Designing a minibinder against an MPN domain-containing protein

The target is an MPN domain-containing protein from a Candidatus Bathyarchaeota archaeon.

Target sequence: MMPVVIPNNVLEKIRIQLNVPYEQIGLLIGGVSNGQLIISDAISGTYGASRSISVFSPEVLAEIADDIINGRITGRIVGWYHSHLGTGIFMSPIDIETHMRLQQFSNEIVAMIVDTSINQFGIFTYDPRLGCLTQIPEEYIIIV

Starting binder: MSEEVKELVGRLEALGLFIALNSTILDNYVKSEKGKKEAKEALRGLEEKYEKFKKKVEEKKRQ

In silico complex, binder last:
């Protein structure tokens, strides 16, 4: 199981962005170094097509695309994150389906679930030995 | 391949992954027909940016 390193300031950025009364999706930025997955930044967007969840707006999508083209984003997309509002740290059937589709594009992608009501988070990864998503044990999550 | 071209290729690959990721997220989480239409239009715009940038990268490779 590959350790995941996340700076405390990135965790705080995520917590601040997710301090809203609806579920929200964002992107994790980073890379792999010395056998560790490094989460170095997070990009949150809000685009509510429904009252229960938001995604990136068309305007934000275009802005991020331009940032990538012009080299203003340093790093790779290494994951996505999704908030829960008191239901706990788990991946729903839709979350699992979403991650498995993303897994087809990158082997180095994780899913982070943040429950804002209990101020907890978990990180999930595809385990090829088990053939399913598994939660990374707490001892493999390194907060720096 | 020059370091400048390697950097541009890396950006093109990142843009491709970004588009694929958001296509997947939008498909799975946006349920209204209005939202689906807006998402498809936004993604088409990103694919146009991708193709334009890809052409520029390919031109740079030939220099």
């Amino acid at each position: 199981m590959m350790p995941v390193v996340i700076p405390n300031n990135v965790l705080e950025k995520i917590r601040i962005q997710l301090n809203v009364p609806y579920e929200q999706i964002g992107l994790l930025i980073g890379g792999v170094s010395n056998g560790q997955l490094i989460i170095s930044d997070a990009i949150s967007g809000t685009y509510g097509a429904s009252r229960s969840i938001s995604v990136f707006s068309p305007e934000v999508l275009a802005e991020i695309a331009d940032d990538i083209i012009n080299g203003r984003i340093t790093g790779r997309i290494v994951g996505w994150y999704h908030s829960h509002l008191g239901t706990g740290i788990f991946m729903s059937p839709i979350d699992i389906e979403t991650h498995m589709r993303l897994q087809q594009f990158s082997n180095e992608i994780v899913a982070m679930i943040v429950d804002t009501s209990i101020n907890q988070f978990g990180i999930f990864t595809y385990d090829p030995r088990l053939g399913c998503l598994t939660q990374i044990p707490e001892e493999y999550i390194i907060i720096v | 391949m020059s370091e400048e071209v390697k950097e541009l290729v890396g950006r093109l690959e990142a843009l491709g992954l970004f588009i694929a990721l958001n296509s997947t997220i939008l498909d799975n989480y946006v349920k209204s027909e209005k939202g689906k239409k807006e998402a498809k239009e936004a993604l088409r715009g990103l694919e146009e940016k991708y193709e334009k940038f890809k052409k520029k990268v390919e031109e740079k490779k030939r220099q």

All structures and binding outcomes here are computer predictions, not measurements.

1. The first mutant makes two binder substitutions, p.Gly10Asp and p.Thr24Val. Gly10 has no lasting target contact, while Thr24 rests against target Thr98, Arg101 and Leu102. This variant is predicted to bind better and becomes the parent sequence. Asp10 finds no stable partner, and Val24 keeps target Arg101 and Leu102. Trading a hydroxyl for a methyl may suit that partly nonpolar patch, but neither substitution is tested alone.

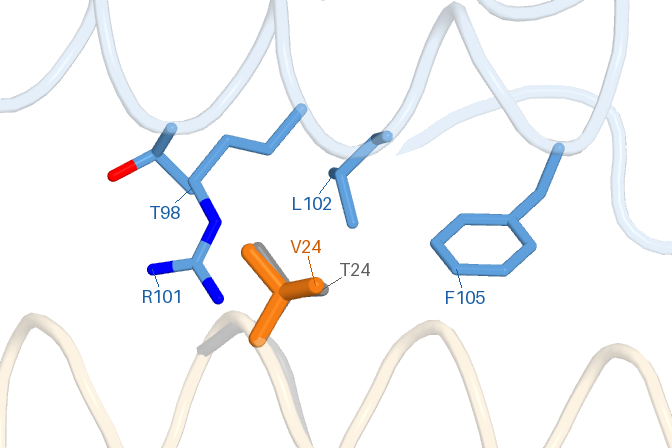
Binder p.Thr24Val, old side chain gray and new orange, with target Thr98, Arg101, Leu102 and Phe105 in blue. Only one of the repeated predictions is pictured each time, with dashes for its possible hydrogen bonds; the description keeps to bonds found in a majority of the models.

2. Next come p.Leu17Pro and p.Asn22Asp in the binder's first helix, where Leu17 touches target Phe105 and Asn22 meets target Phe56 and Leu61. For this mutant, the modelled interface is much weaker. Pro17 reaches target Ile77, Leu102 and Phe105, but Asp22 disengages. Proline probably strains the helix, and a carboxylate fits poorly beside hydrophobic residues.

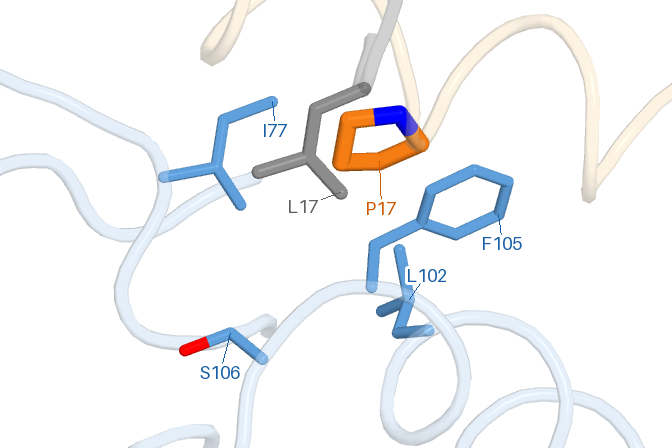
Binder p.Leu17Pro with target Ile77, Leu102 and Phe105.

3. With p.Val30Asn and p.Phe53Asp, the binder changes a loop valine that grazes target Val55 and a second-helix phenylalanine lying on target Ile69. Predicted binding drops sharply. Both new residues make only glancing contact, and binder Lys49 loses its salt bridge to target Asp66. Uncovering the target isoleucine is a plausible cost.

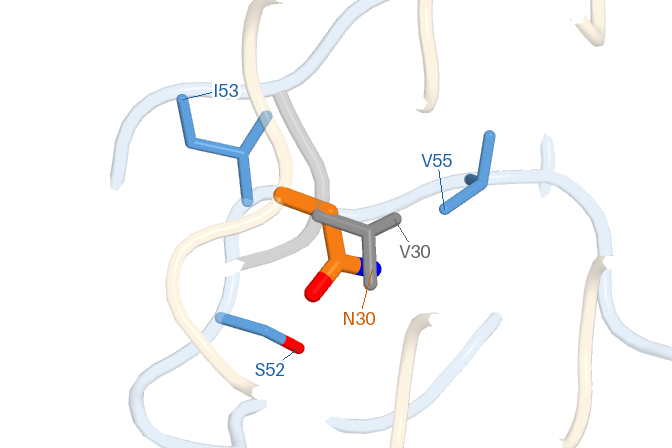
Binder p.Val30Asn with target Ser52, Ile53 and Val55.

4. This mutant pairs p.Leu15Glu with p.Tyr29Trp. Leu15 covers target Ala65 and Ile69; Tyr29 sits among target Ile25, Ile53, Trp80 and Ile94, hydrogen bonding to Asp95 and Thr98. The variant is expected to bind far worse. The binder shifts, Glu15 hardly reaches the target, and Trp29 packs without those hydrogen bonds. Both charge on a nonpolar patch and a bulkier ring could contribute.

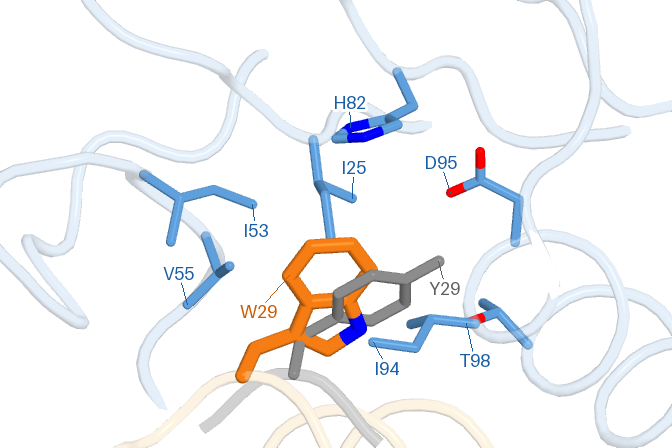
Binder p.Tyr29Trp with target Ile25, Ile53, Val55, Ile94 and Asp95.

5. The substitutions p.Ala14Asp and p.Ala39Tyr replace one alanine in each helix, the first brushing target Ile68 and the second lacking a regular partner. The computed interface is stronger, and both join the parent sequence. Asp14 forms a salt bridge with target Arg76 and a hydrogen bond to the Ile77 backbone. Tyr39 lies against target Phe56, Pro58 and Leu61 and hydrogen bonds to the Phe56 backbone. Binder Asp10 now pairs with target Arg76 too. Either new anchor, or both, could explain the gain.

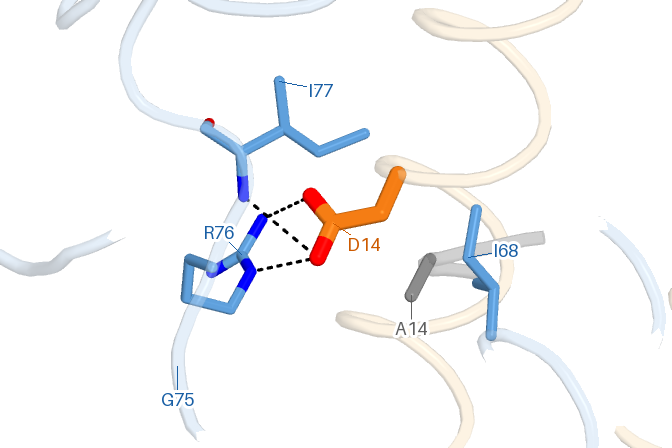
Binder p.Ala14Asp with target Ile68, Gly75, Arg76 and Ile77.

6. Now take p.Leu21Arg and p.Tyr29Ile. In the new parent, Leu21 touches target Ile25 and Leu27, and Tyr29 touches target Ile25, Ile53 and Ile94. Predicted binding goes down. Arg21 turns to target Trp80 and Leu102, while Ile29 contacts target Ile53 and Val55. This hydrophobic region probably accommodates a charge poorly, and the ring's reach is lost.

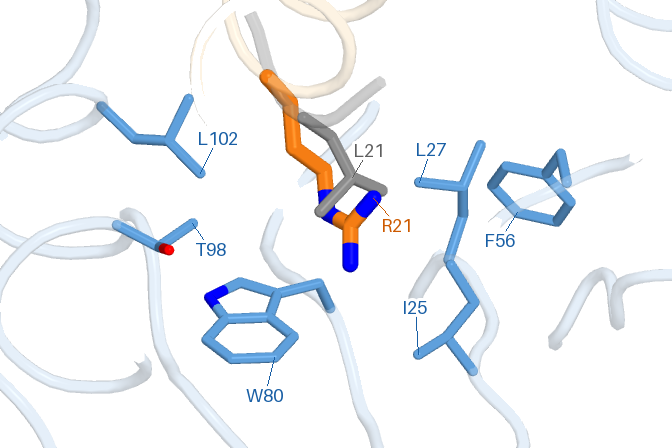
Binder p.Leu21Arg with target Ile25, Leu27, Trp80 and Leu102.

7. Here p.Asp27Glu accompanies p.Leu46Phe. Asp27 bridges to target Arg101 near the like-charged Glu97, and Leu46 sits on target Leu61 and Ala65. The variant is predicted to bind worse. Glu27 keeps the same neighbors, but binder Phe46 and Leu43 both lose target Leu61, suggesting that the ring disturbs the second helix's fit.

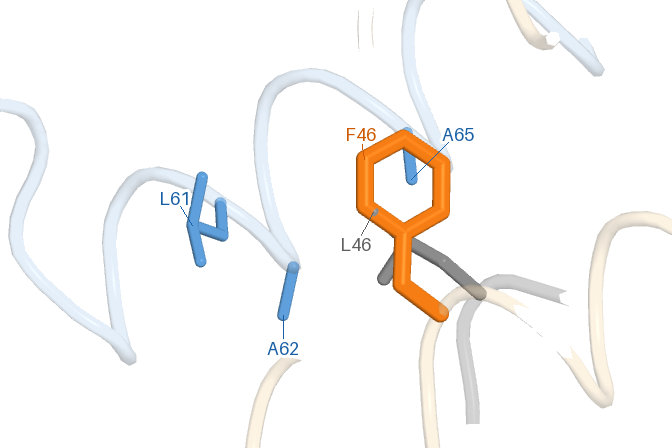
Binder p.Leu46Phe with target Leu61, Ala62 and Ala65.

8. The pair p.Leu15Gln and p.Glu38Asp alters the leucine over target Ala65 and Ile69 and a glutamate against target Pro58. For this mutant, the modelled interface is far weaker. Gln15 holds only target Ile69, and the shorter Asp38 falls out of contact. Reduced packing by both helices is the likely cause.

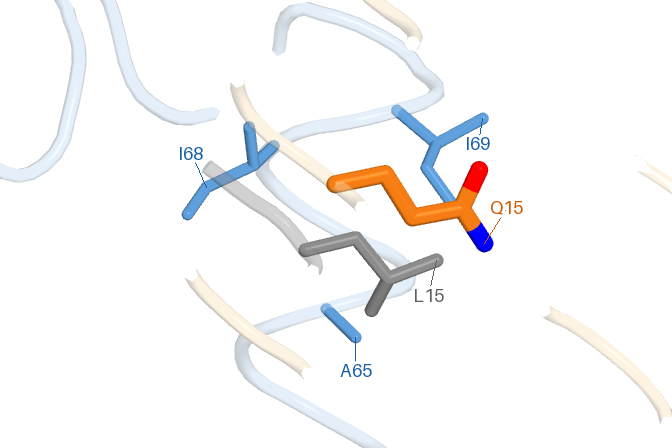
Binder p.Leu15Gln with target Ala65, Ile68 and Ile69.

9. Two tyrosines arrive with p.Arg11Tyr and p.Asp27Tyr. Arg11 lies along target Ile68, Ile69 and Gly71 and hydrogen bonds to the Ile69 backbone; Asp27 pairs with target Arg101. Computed binding falls steeply. Tyr11 retains only packing against target Ile69, and Tyr27 has no lasting partner. The rings apparently cannot replace the lost polar links.

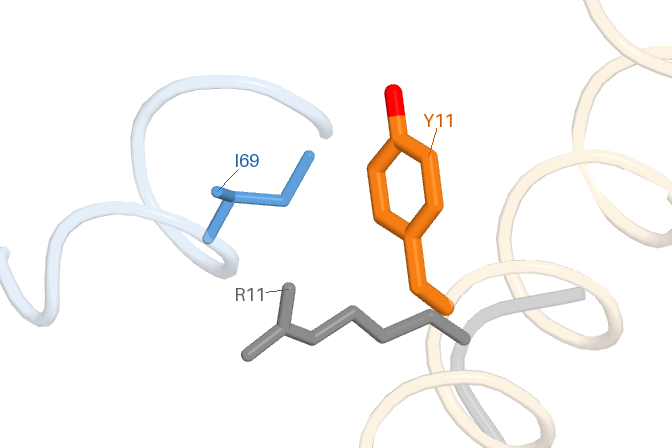
Binder p.Arg11Tyr with target Ile69, the old binder overlaid on the new pose.

10. In p.Ala20Arg with p.Phe53Arg, the outgoing residues touch target Phe105 and Ile69, respectively. This variant is expected to bind worse. Both arginines keep those contacts, and Arg20 adds target Leu102 but sits near target Arg101. Repulsion there, or a less hydrophobic binder position 53, may outweigh the added packing.

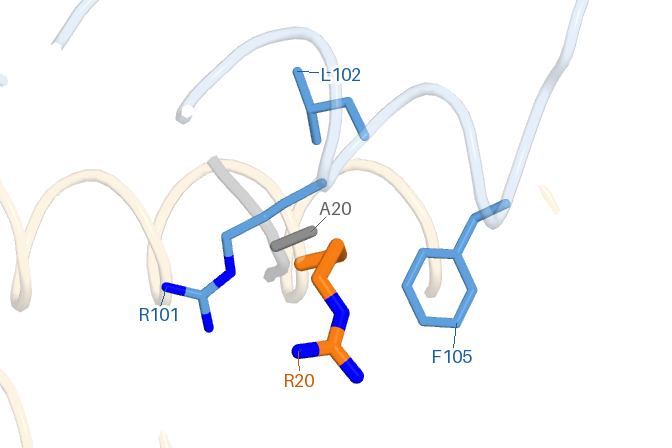
Binder p.Ala20Arg with target Arg101, Leu102 and Phe105.

11. On the second helix, p.Leu43Ile and p.Leu46Lys replace two leucines that meet target Leu61, with Leu46 also covering target Ala65. The predicted interface is weaker. Lys46 gains a salt bridge to target Asp66 but leaves Leu61, which binder Ile43 only skims. Hydrophobic cover seems worth more here than another ion pair.

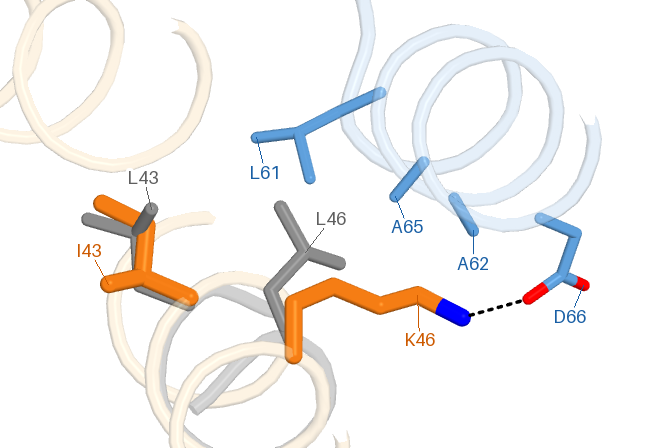
Binder p.Leu46Lys and p.Leu43Ile with target Leu61, Ala62, Ala65 and Asp66.

12. The next mutant combines p.Leu21Ala and p.Lys31Tyr. Leu21 contacts target Ile25 and Leu27, while Lys31 in the loop just reaches target Ala49. Modelled binding declines. Both replacements touch only lightly, and binder Leu17 loses target Leu102 and Phe105. Alanine probably leaves the leucine's space underfilled.

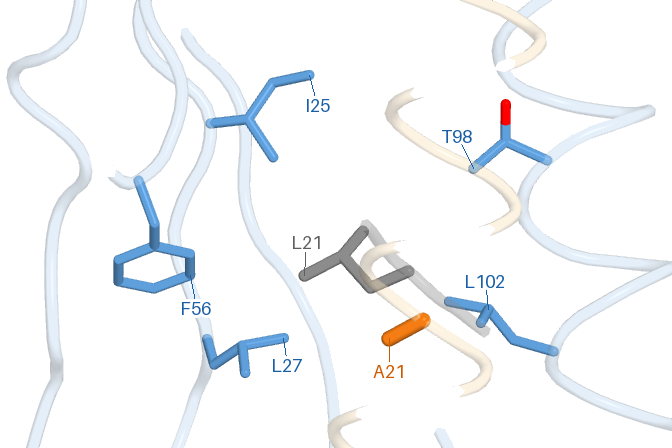
Binder p.Leu21Ala with target Ile25, Leu27 and Leu102.

13. Consider p.Glu13Lys with p.Val30Met. Glu13 bridges to target Arg76 and touches Phe105, whereas Val30 grazes target Ala49. The variant is predicted to bind about equally, so the parent stays. Lys13 gives up the bridge, and Met30 settles against target Ala49. That bridge may be dispensable because binder Asp10 and Asp14 engage the same arginine.

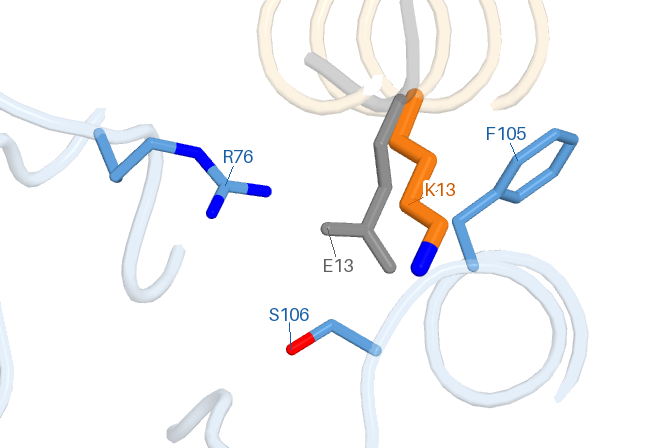
Binder p.Glu13Lys with target Arg76, Phe105 and Ser106.

14. With p.Leu15Tyr and p.Leu21Gly, the binder swaps its leucines over target Ala65 and Ile69 and over target Ile25 and Leu27. The computed interface is weaker. Tyr15 keeps its partners and adds target Ile68, but Gly21 merely brushes target Leu102. Glycine removes packing and may loosen the helix, though the tyrosine could share the blame.

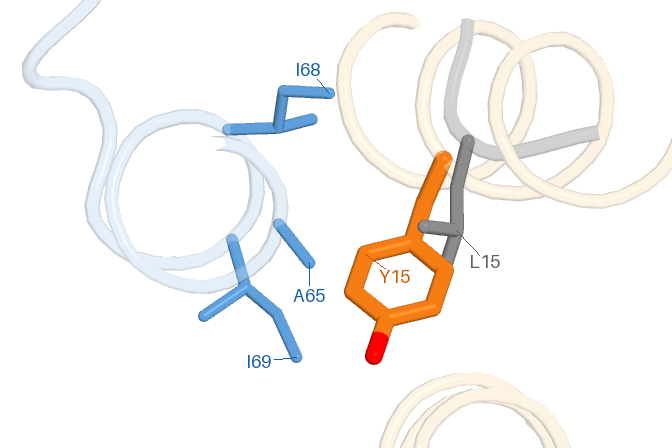
Binder p.Leu15Tyr with target Ala65, Ile68 and Ile69.

15. This mutant carries p.Ser23Tyr and p.Ile25Val. Ser23 scarcely meets target Arg101, and binder Ile25 contacts the target's own Ile25 and Val55. Predicted binding stays roughly level, and neither substitution is kept. Tyr23 remains peripheral, while Val25 holds only target Val55. A small hydrophobic trim appears tolerable here.

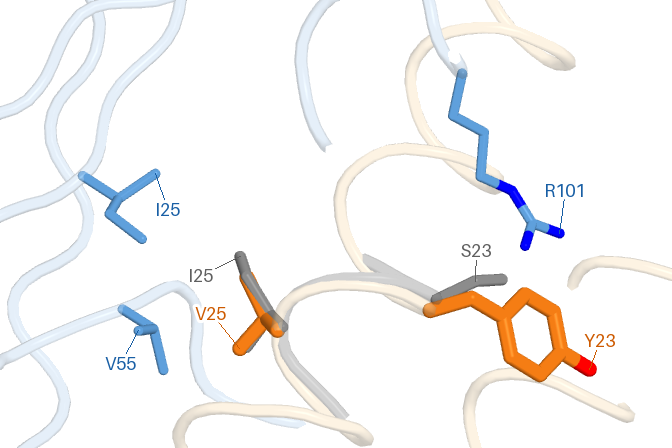
Binder p.Ile25Val and p.Ser23Tyr with target Ile25, Val55 and Arg101.

16. Next are p.Leu15Phe and p.Tyr39Asp, replacing the leucine on target Ala65 and Ile69 and the tyrosine on target Phe56, Pro58 and Leu61. The variant is expected to bind much worse. Phe15 preserves both contacts. Asp39 bridges to target Arg51 but forfeits the tyrosine's packing and backbone hydrogen bond, a likely cost, although position 15 may contribute too.

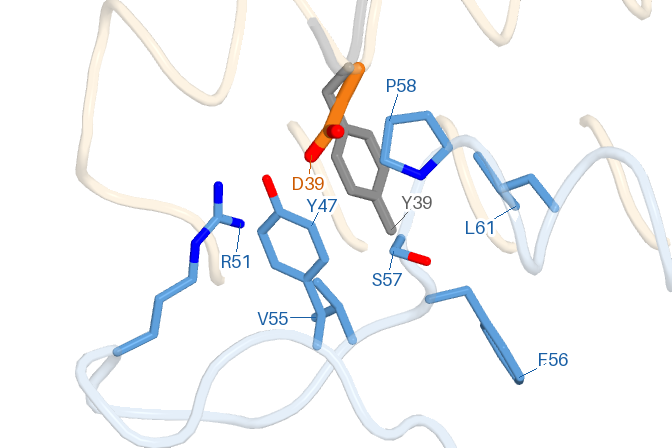
Binder p.Tyr39Asp with target Arg51, Phe56, Pro58 and Leu61.

17. Here p.Leu46Phe returns with p.Lys49Arg. Leu46 touches target Leu61 and Ala65; Lys49 bridges to target Asp66 and leans on Ile69. The modelled interface is far weaker. The new residues retain those partners, but binder Tyr39 loses packing with target Phe56, and binder Leu43 again loses target Leu61. Crowding is possible, though the contacts do not explain so large a drop.

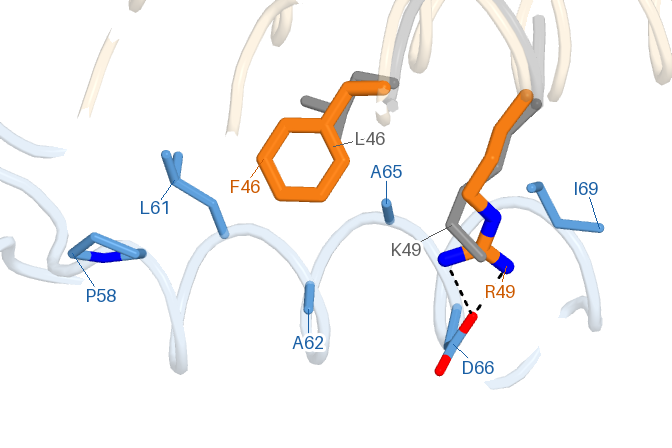
Binder p.Lys49Arg and p.Leu46Phe with target Leu61, Ala65, Asp66 and Ile69.

18. The substitutions p.Asp10Ser and p.Phe18Tyr change a salt bridge partner of target Arg76 and a ring nestled among target Leu27, Phe56, Leu61, Ile64 and Ile68. Computed binding hardly moves, leaving the parent in place. Ser10 hydrogen bonds to target Arg76, and Tyr18 keeps the ring's contacts while bonding to the target Leu61 backbone. The changes may each be neutral or may cancel.

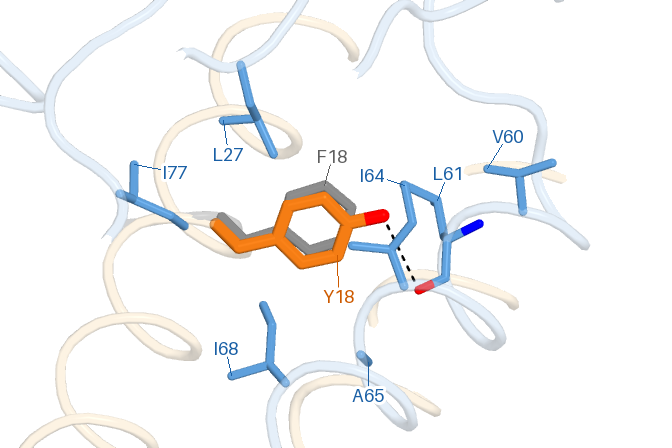
Binder p.Phe18Tyr with target Leu27, Leu61, Ile64 and Ile68.

19. In p.Ala20Gln with p.Asn28Lys, the original residues rest on target Phe105 and Ile94, respectively. This variant is predicted to bind about as well as the parent and is not adopted. Gln20 moves to target Leu102. Lys28 keeps target Ile94 and bridges to Glu97 but approaches Arg101, so attraction and repulsion may balance.

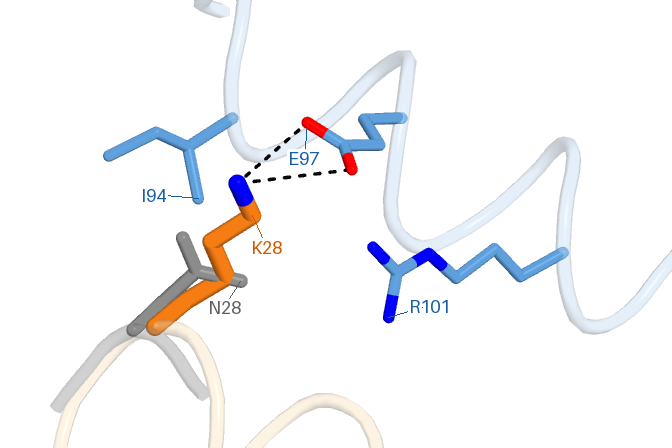
Binder p.Asn28Lys with target Ile94, Glu97 and Arg101.

The best design is mutant 5, which carries p.Gly10Asp, p.Ala14Asp, p.Thr24Val and p.Ala39Tyr. It is predicted to bind far better than the start, with a confidently modelled interface.

Final binder: MSEEVKELVDRLEDLGLFIALNSVILDNYVKSEKGKKEYKEALRGLEEKYEKFKKKVEEKKRQ

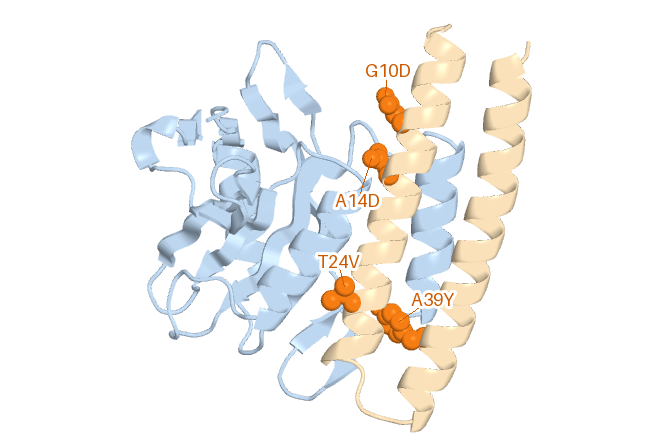
The final complex, target pale blue and binder pale orange, with side chains changed from the start as orange spheres.

For this target, the predictions favor a hydrophobic binder face with polar anchors around it. That means leucines at binder positions 15, 17, 21, 43 and 46, an aromatic ring at 18, Val24, Tyr29 and Phe53. Together they cover target residues including Ile25, Leu27, Leu61, Ala65, Ile69 and Phe105. Binder Asp14 and Tyr39 add packing and hydrogen bonds to the target backbone, as does Arg11. Charges are best matched locally, with binder acids facing target Arg76 and Arg101, and binder Lys49 facing target Asp66.

The predictions disfavor proline within the first helix, polar replacements at binder positions 15 and 53, charge or shrinkage at 21 and 39, and phenylalanine or lysine at 46. Larger rings at 15 also appear only in mutants predicted to be weaker, and a new salt bridge does not seem to repay lost hydrophobic packing. Binder positions 10, 13, 23, 25 and 28 look more forgiving. Because the substitutions come in pairs, all these single-position preferences remain inferences.